# Antibody variants against an AraC family regulator

The target is a bacterial transcriptional regulator of the AraC family, or possibly one domain of it.

Target sequence: MLNEFRKALNNKFSELKTSKEFAQLLNISPNYLNAICKDIYNKTVSEIIQERIMLEAKRLLSHTGLSVSEISYKLGFKDNSYFGRYFKKATGLPPEKFRVINYKVKNV

Starting antibody Fv: VH: QVQLVQSGAEVKKPGASVKVSCKVSGYIPTYYELHWVRQAPGKGLEWMGGFITYFEATIYAQKFQGRVTMTEDTSTDTAYMELSSLRSEDTAVYYCATEDTSTESAGKMEPWGRGTLVTVSS VL: QSALTQPPSASGSPGQSVTISCTGTSSDVRYIDLVSWYQQHPGKAPKLMIYEVNKRASGVPDRFSGSKSGNTASLTVSGLQAEDEADYYCSSSVGPTPRTVFGTGTKVTVL

In silico complex, binder last:
């Protein structure tokens, strides 16, 4: 079950954002999926999903020239303000400010 | 501005359930969170759970998991919080509150309903 | 126990300043990254005063200010007025979910 969740997360994190959606995909209850994640990772399913989305968001902000709007749509957000708020709540910084601090693509 | 109107005060016996309503009206944001927060007499604010309209997802505080159900009726724009197996410790004012998630601002829980007093006594 | 601890009370005379602390637990300092502050008068619903550490909600006078340092957020009320006598709560969330923690609350008395 846990390996199936990790595969689903890596394939679908740009489409699915909630523990309910992933549990439905895996044909299990959200409570069961949370219990497995708590037992093995000491994290909720939501925390694990958030970490995966944020890993990719941070990577794109740090290593590409994509606009925040382009990153938002690539990550499956329909609304740029919602993505900006989501990122700020997850990291403490708005995406633009995170990029200023962490940008690693060298352009001349 | 969004407006929140809550149902009236209720008196319940231990072991019963209560269902509090919160009608959402006015200038409703495209996306918002709806929070349920309670306050026992003379005590602080306690978050119970909330609904994220963007994801159509409900999150409960761990303390209330298994006793609380939060639902919406989209035809009437009314949110409900149902708390079962009531105890005297559940005597509190129950608030609904919204947070606009259509902007990049975070932590702006406003407005709040006026609150619904639920009294649990034998 | 709340992850956000506040002193139970604070007081000042009219025209003075009062500072209220909101301290996160040592296990997760993210609790204070985006702190909000609420004012509550007796019998009334809470009112948002400050969000995102230091931004004033609409209609809130500039004598209310917020800051943070280390694991502690602070609300400062300068030029105390009688109407500032109320309960004050900090709040925060960790991550993008609506999951919210309120501080233990501080009763401010204007002497």
């Amino acid at each position: 079950m846990l390996n199936e969740f990790r595969k689903a997360l890596n394939n679908k994190f740009s489409e699915l954002k909630t523990s309910k959606e992933f549990a439905q995909l895996l044909n299990i209850s959200p409570n069961y999926l949370n219990a497995i994640c708590k037992d093995i990772y000491n994290k909720t399913v939501s925390e694990i999903i958030q970490e995966r989305i944020m890993l990719e968001a941070k990577r794109l902000l740090s290593h590409t020239g994509l606009s925040v709007s382009e990153i938002s749509y690539k990550l499956g957000f329909k609304d740029n303000s919602y993505f900006g708020r989501y990122f700020k709540k997850a990291t403490g910084l708005p995406p633009e400010k995170f990029r200023v601090i962490n940008y690693k693509v060298k352009n001349v | 501005q969004v407006q929140l109107v809550q149902s009236g005060a209720e008196v319940k016996k231990p072991g019963a359930s209560v269902k509090v309503s919160c009608k959402v009206s006015g200038y409703i944001p495209t996306y918002y969170e709806l929070h349920w927060v309670r306050q026992a007499p003379g005590k602080g604010l306690e978050w119970m759970g909330g609904f994220i309209t963007y994801f159509e997802a409900t999150i409960y505080a761990q303390k209330f998991q298994g006793r609380v159900t939060m639902t919406e009726d989209t035809s009437t724009d009314t949110a409900y919080m149902e708390l079962s197996s009531l105890r005297s410790e559940d005597t509190a004012v129950y608030y609904c509150a919204t947070e606009d998630t259509s902007t990049e601002s975070a932590g702006k829980m406003e407005p709040w309903g006026r609150g619904t007093l639920v009294t649990v006594s034998s | 126990q709340s992850a956000l601890t506040q002193p139970p009370s604070a007081s000042g005379s009219p025209g003075q300043s009062v500072t209220i602390s909101c301290t996160g637990t040592s296990s997760d300092v993210r609790y204070i990254d985006l702190v909000s502050w609420y004012q509550q008068h007796p019998g009334k619903a809470p009112k948002l005063m400050i969000y995102e550490v230091n931004k004033r909600a609409s209609g809130v006078p500039d004598r209310f200010s917020g800051s943070k340092s280390g694991n502690t957020a602070s609300l400062t009320v300068s030029g105390l007025q009688a109407e500032d006598e109320a309960d004050y709560y900090c709040s925060s969330s960790v991550g993008p979910t609506p999951r919210t923690v309120f501080g233990t609350g501080t009763k401010v008395t204007v002497l």

The site is largely helical, with aromatic Y82 and Y86 near basic R85, K88 and K89. Numbering is sequential along each chain, and residues without a chain label belong to the target.

All structures are computed, and each outcome is inferred from a prediction model's interface score rather than measured. Each candidate is built on, and compared with, the baseline: the best design so far.

## Light-chain L to M at position 34 and P to M at position 96

Light-chain L34, in CDR-L1, lies against K88 and K89, while light-chain P96, in CDR-L3, meets Q50 and Y86. These replacements are predicted to weaken binding greatly. Light-chain M96 adds E51, but light-chain M34 trades K89 for G92, perhaps a poor exchange.

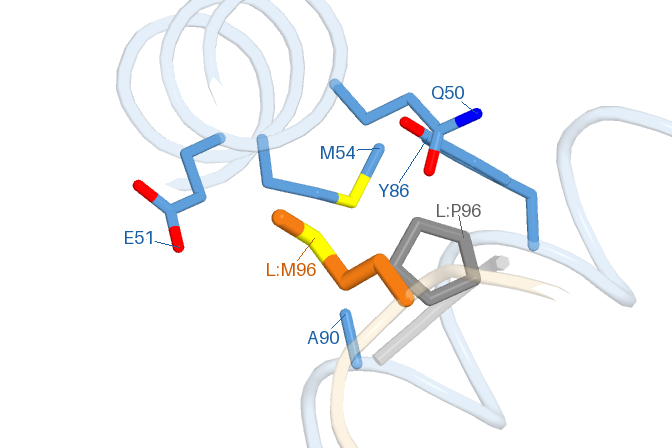
Light-chain P to M at position 96 near Q50, E51 and Y86, with the old side chain gray, the new orange and target residues blue. Dashes in these pictures mark polar contacts in a single prediction; the text goes by what most predictions agree on, which may be fewer bonds.

## Heavy-chain D to E at position 100; light-chain D to Y at position 33

Heavy-chain D100 grazes R85, and light-chain D33 grazes T91 and G92. The candidate is expected to be a much weaker binder. It has no reliably modelled pose, so contacts offer no explanation.

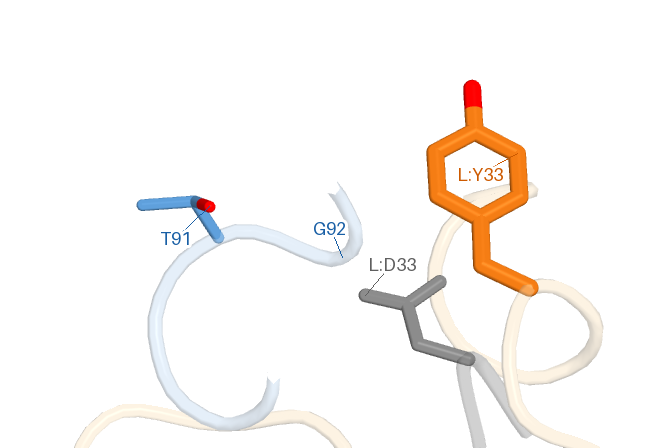
Light-chain D to Y at position 33, with T91 and G92.

## Heavy-chain I to L at position 52; light-chain P to T at position 96

Heavy-chain I52, in CDR-H2, brushes Y82, and light-chain P96 contacts Q50 and Y86. Both changes together are predicted to be tolerated, though the baseline stays. The leucine remains peripheral and the threonine keeps only Q50, suggesting that proline's Y86 contact is dispensable.

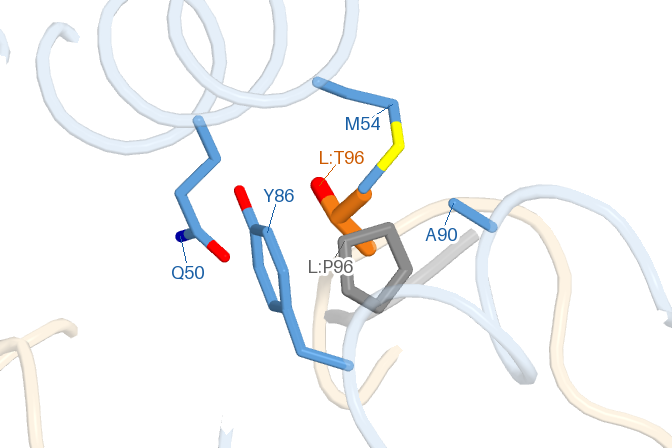
Light-chain P to T at position 96, with Q50 and Y86.

## Heavy-chain E to I at position 104; light-chain D to H at position 33 and G to S at position 95

Heavy-chain E104, in CDR-H3, rests on S81 and makes a backbone hydrogen bond with K88, though it lies near acidic E96. Light-chain D33 skims T91 and G92, and light-chain G95 skims Q50, K89 and A90. The combination is predicted to be severely damaging. No dependable pose emerges to show why.

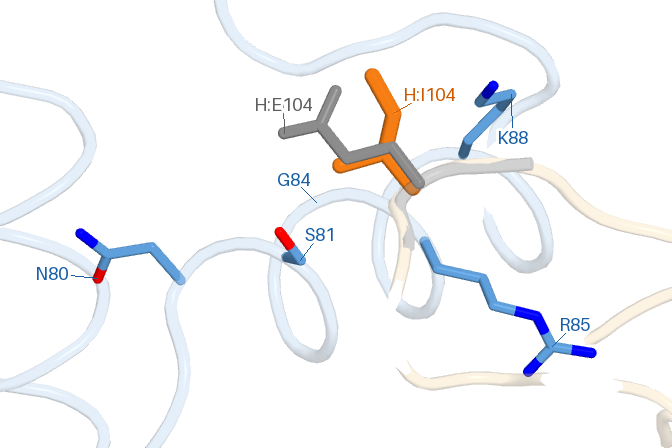
Heavy-chain E to I at position 104, overlaid on the earlier pose near S81, R85 and K88.

## Heavy-chain S to W at position 105; light-chain G to T at position 95

Heavy-chain S105 forms a backbone hydrogen bond with R85, and light-chain G95 lies lightly against Q50, K89 and A90. By the score, this candidate is inferior. The R85 bond survives, but the antibody shifts, gaining a K89 salt bridge while losing packing on S81 and Q50. Added bulk may displace the loops.

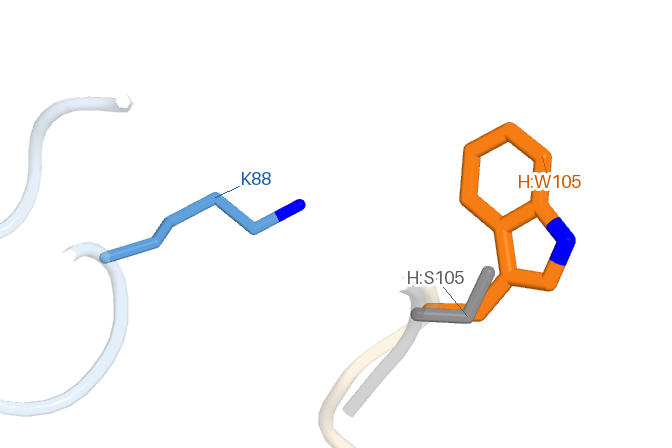
Heavy-chain S to W at position 105, with K88.

## Heavy-chain T to D at position 103 and S to W at position 105; light-chain L to W at position 34

Heavy-chain T103 brushes S81 and R85, heavy-chain S105 bonds to R85, and light-chain L34 covers K88 and K89. Predicted binding weakens sharply. Those contacts persist and light-chain W34 adds G92, but heavy-chain E104 again leaves S81. Both candidates carrying heavy-chain W105 share that loss, hinting at crowding.

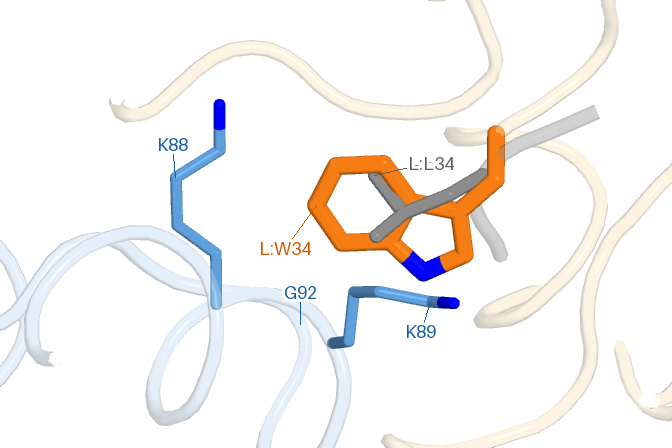
Light-chain L to W at position 34, with K88, K89 and G92.

## Light-chain D to F at position 33 and E to M at position 52

Light-chain D33 borders T91 and G92, while light-chain E52, in CDR-L2, packs against K88 and forms a salt bridge with it. A far weaker binder is expected. The pose is uncertain, although methionine cannot supply the lost charge pairing, which may contribute.

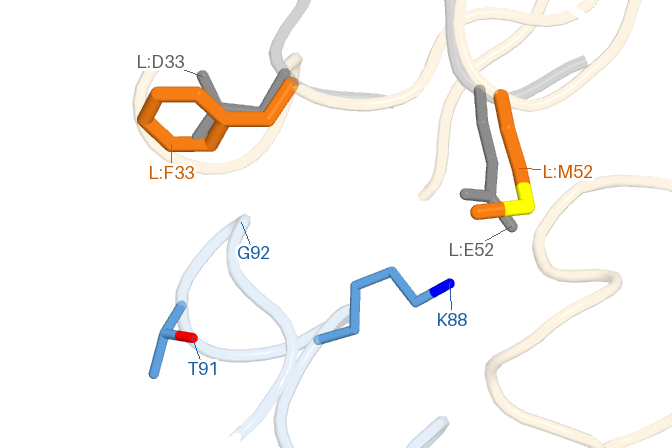
Light-chain D to F at position 33 and E to M at position 52, overlaid on the earlier pose near K88, T91 and G92.

## Light-chain D to E at position 33, S to D at position 93 and G to Y at position 95

The original contacts are all faint: light-chain D33 with T91 and G92, light-chain S93 with K89, and light-chain G95 with Q50, K89 and A90. The candidate proves far inferior by the score. Light-chain D93 gains a K89 salt bridge, and light-chain Y95 packs against Q50 and A90. However, the pose moves, costing light-chain T97 its backbone bond to K89 and light-chain P96 its Y86 contact. The new contacts apparently fail to compensate.

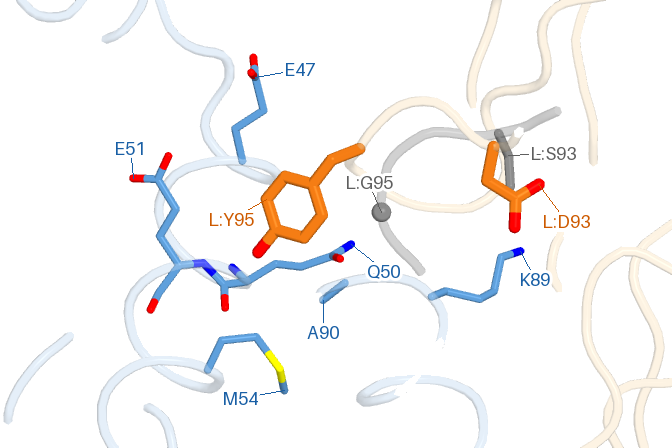
Light-chain G to Y at position 95 and S to D at position 93, with Q50, K89 and A90.

## Light-chain D to N at position 33, P to V at position 96 and T to S at position 97

Light-chain D33 skims T91 and G92, light-chain P96 meets Q50 and Y86, and light-chain T97 makes a backbone bond with K89. These replacements are predicted to strengthen binding, and all enter the baseline.

Light-chain N33 settles against G92, and light-chain V96 reaches E47, Q50 and E51. Light-chain S97 forms a backbone bond with Q50 and touches Y86. Heavy-chain contacts around Y82 and Y86 also rearrange. Removing proline's rigid ring may let CDR-L3 fit better, but proline removal has not helped in earlier combinations, and no single replacement can be credited.

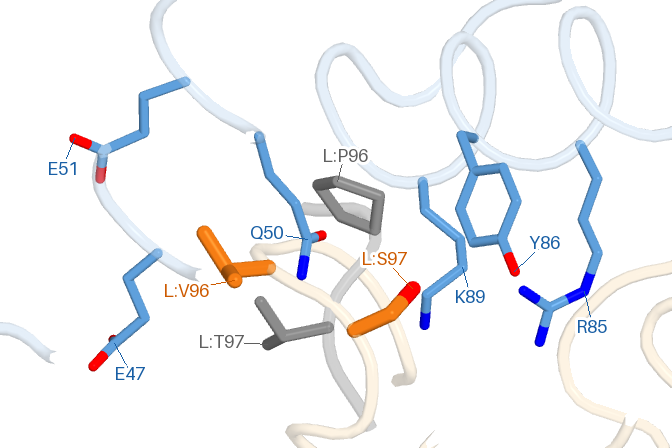
Light-chain P to V at position 96 and T to S at position 97, with E47, Q50, Y86 and K89.

## Heavy-chain E to D at position 56; light-chain L to I at position 34 and G to S at position 95

In this baseline, heavy-chain E56 touches T18, light-chain L34 covers K88 and K89, and light-chain G95 bonds to K89 backbone to backbone. The changes are predicted to be very damaging. The isoleucine keeps both lysines, but the shorter acid loses T18, the serine loses the K89 bond, and the pose shifts. Glycine may permit a backbone shape that serine disfavors.

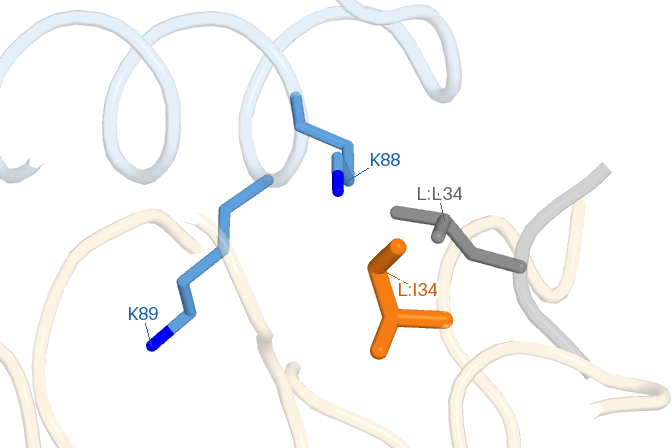
Light-chain L to I at position 34, with K88 and K89.

## Heavy-chain I to D at position 52 and S to G at position 102

Heavy-chain I52 now rests on Y86, while heavy-chain S102 grazes S81 and Y82. This candidate is expected to be a stronger binder and becomes the baseline. The aspartate makes no lasting target contact and the glycine only brushes S81, so contacts do not explain the gain.

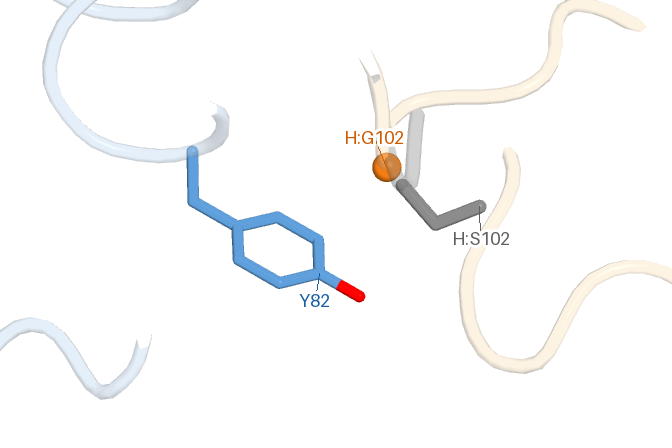
Heavy-chain S to G at position 102, with Y82.

## Light-chain L to F at position 34, G to N at position 95 and R to G at position 99

Light-chain L34 lies against K88 and K89. Light-chain G95 and R99 both make backbone bonds with K89, and the arginine also pairs with acidic E47. Binding is predicted to weaken substantially. The phenylalanine trades K89 for G92, the E47 salt bridge disappears, and light-chain positions 93, 95 and 99 lose their K89 bonds. New heavy-chain contacts with K89 seem a poor substitute.

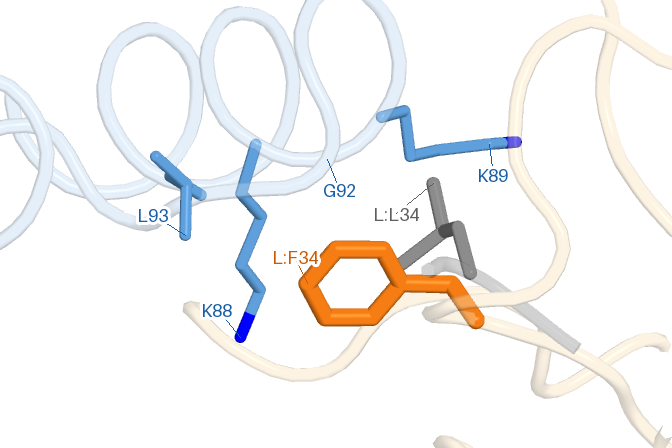
Light-chain L to F at position 34, with K88, K89 and G92.

## Heavy-chain A to V at position 57; light-chain L to E at position 34

Heavy-chain A57 skims S46 and Q50, and light-chain L34 spans K88 and K89. The score places this candidate far below the baseline. The valine packs against S46, but the glutamate keeps only K88, without a salt bridge, and light-chain E52 loses its packing there. Leucine may suit the lysines' hydrocarbon stems better than another charge does.

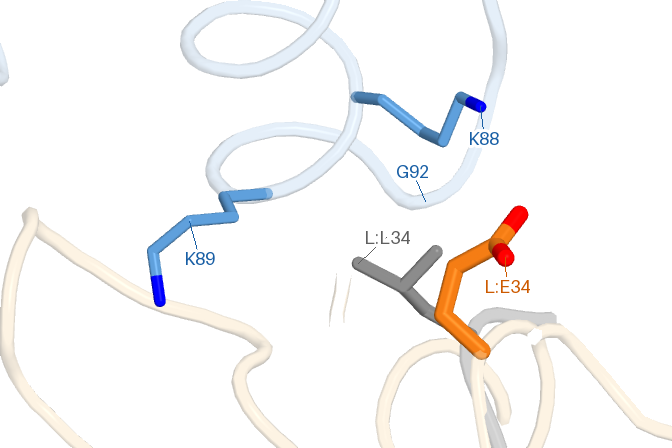
Light-chain L to E at position 34, with K88, K89 and G92.

## Heavy-chain D to E at position 52; light-chain L to V at position 34 and S to I at position 93

Heavy-chain D52 has no stable target partner, light-chain L34 covers both lysines, and light-chain S93 makes a backbone bond with K89. A weaker binder is expected. The glutamate gains a hydrogen bond to Y82, and the isoleucine keeps the K89 bond while adding packing. The shorter valine, however, leaves both lysines for G92, possibly outweighing those gains.

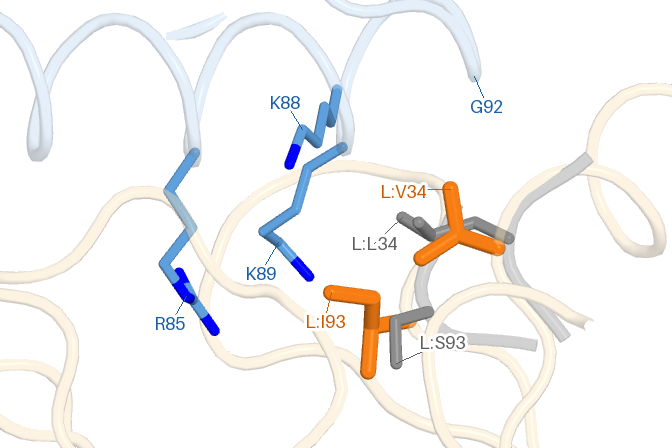
Light-chain L to V at position 34 and S to I at position 93, with K88, K89 and G92.

## Heavy-chain Y to Q at position 31 and S to N at position 105; light-chain R to I at position 99

Heavy-chain Y31 brushes Y82, heavy-chain S105 bonds to R85, and light-chain R99 engages E47 and K89. Predicted binding is essentially unchanged, and the baseline stands. The glutamine packs against Y82, and the backbone bonds with R85 and K89 survive. The E47 salt bridge is lost, suggesting that it is expendable or offset here.

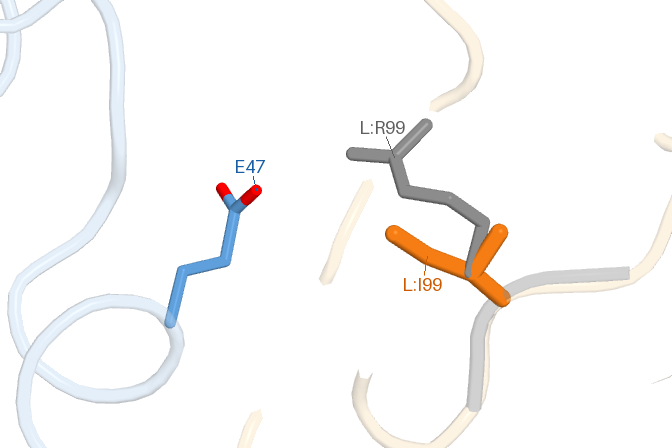
Light-chain R to I at position 99, with E47.

## Light-chain N to H at position 33, L to K at position 34 and S to T at position 97

Light-chain N33 meets G92, light-chain L34 covers K88 and K89, and light-chain S97 bonds to Q50. The set is predicted to weaken binding. The histidine adds T91 and the threonine adds Y86, but the new lysine keeps only K88. K89 gains heavy-chain salt bridges while losing its backbone bonds with light-chain S93 and G95, again an apparently unfavorable trade.

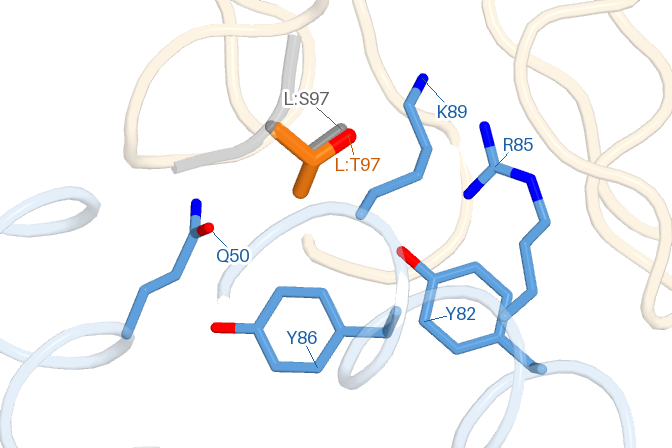
Light-chain S to T at position 97, with Q50, Y86 and K89.

## The final design and what the target favors

The best design carries light-chain N33, V96 and S97 with heavy-chain D52 and G102. It is far superior to the start by the score, and its interface is confidently predicted.

Final sequence: VH: QVQLVQSGAEVKKPGASVKVSCKVSGYIPTYYELHWVRQAPGKGLEWMGGFDTYFEATIYAQKFQGRVTMTEDTSTDTAYMELSSLRSEDTAVYYCATEDTGTESAGKMEPWGRGTLVTVSS VL: QSALTQPPSASGSPGQSVTISCTGTSSDVRYINLVSWYQQHPGKAPKLMIYEVNKRASGVPDRFSGSKSGNTASLTVSGLQAEDEADYYCSSSVGVSPRTVFGTGTKVTVL

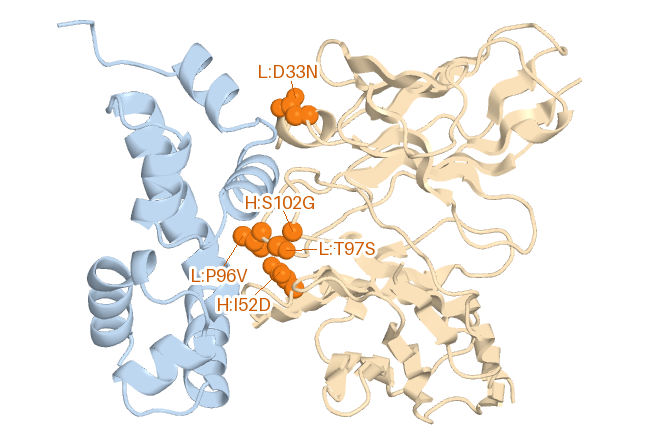
The final complex, with the target pale blue, the antibody pale orange and changed side chains as orange spheres.

The predictions favor acidic partners for R85 (heavy-chain E33 and E99) and K88 (light-chain E52). Aromatic heavy-chain Y54 and F55 cover the patch around F77, Y82 and Y86, although neither is varied here. K89 appears best served by backbone bonds from CDR-L3, with glycine at light-chain position 95 and leucine at position 34 lying across K88 and K89. Compact light-chain N33 suits G92, while light-chain V96 and S97 fit beside Q50.

The predictions discourage rings at light-chain position 33, tryptophan at heavy-chain position 105, and extra salt bridges to K89 gained at the expense of its backbone bonds. Every candidate replacing light-chain L34 or G95 also fares worse. Because replacements always come in groups, these preferences remain inferences.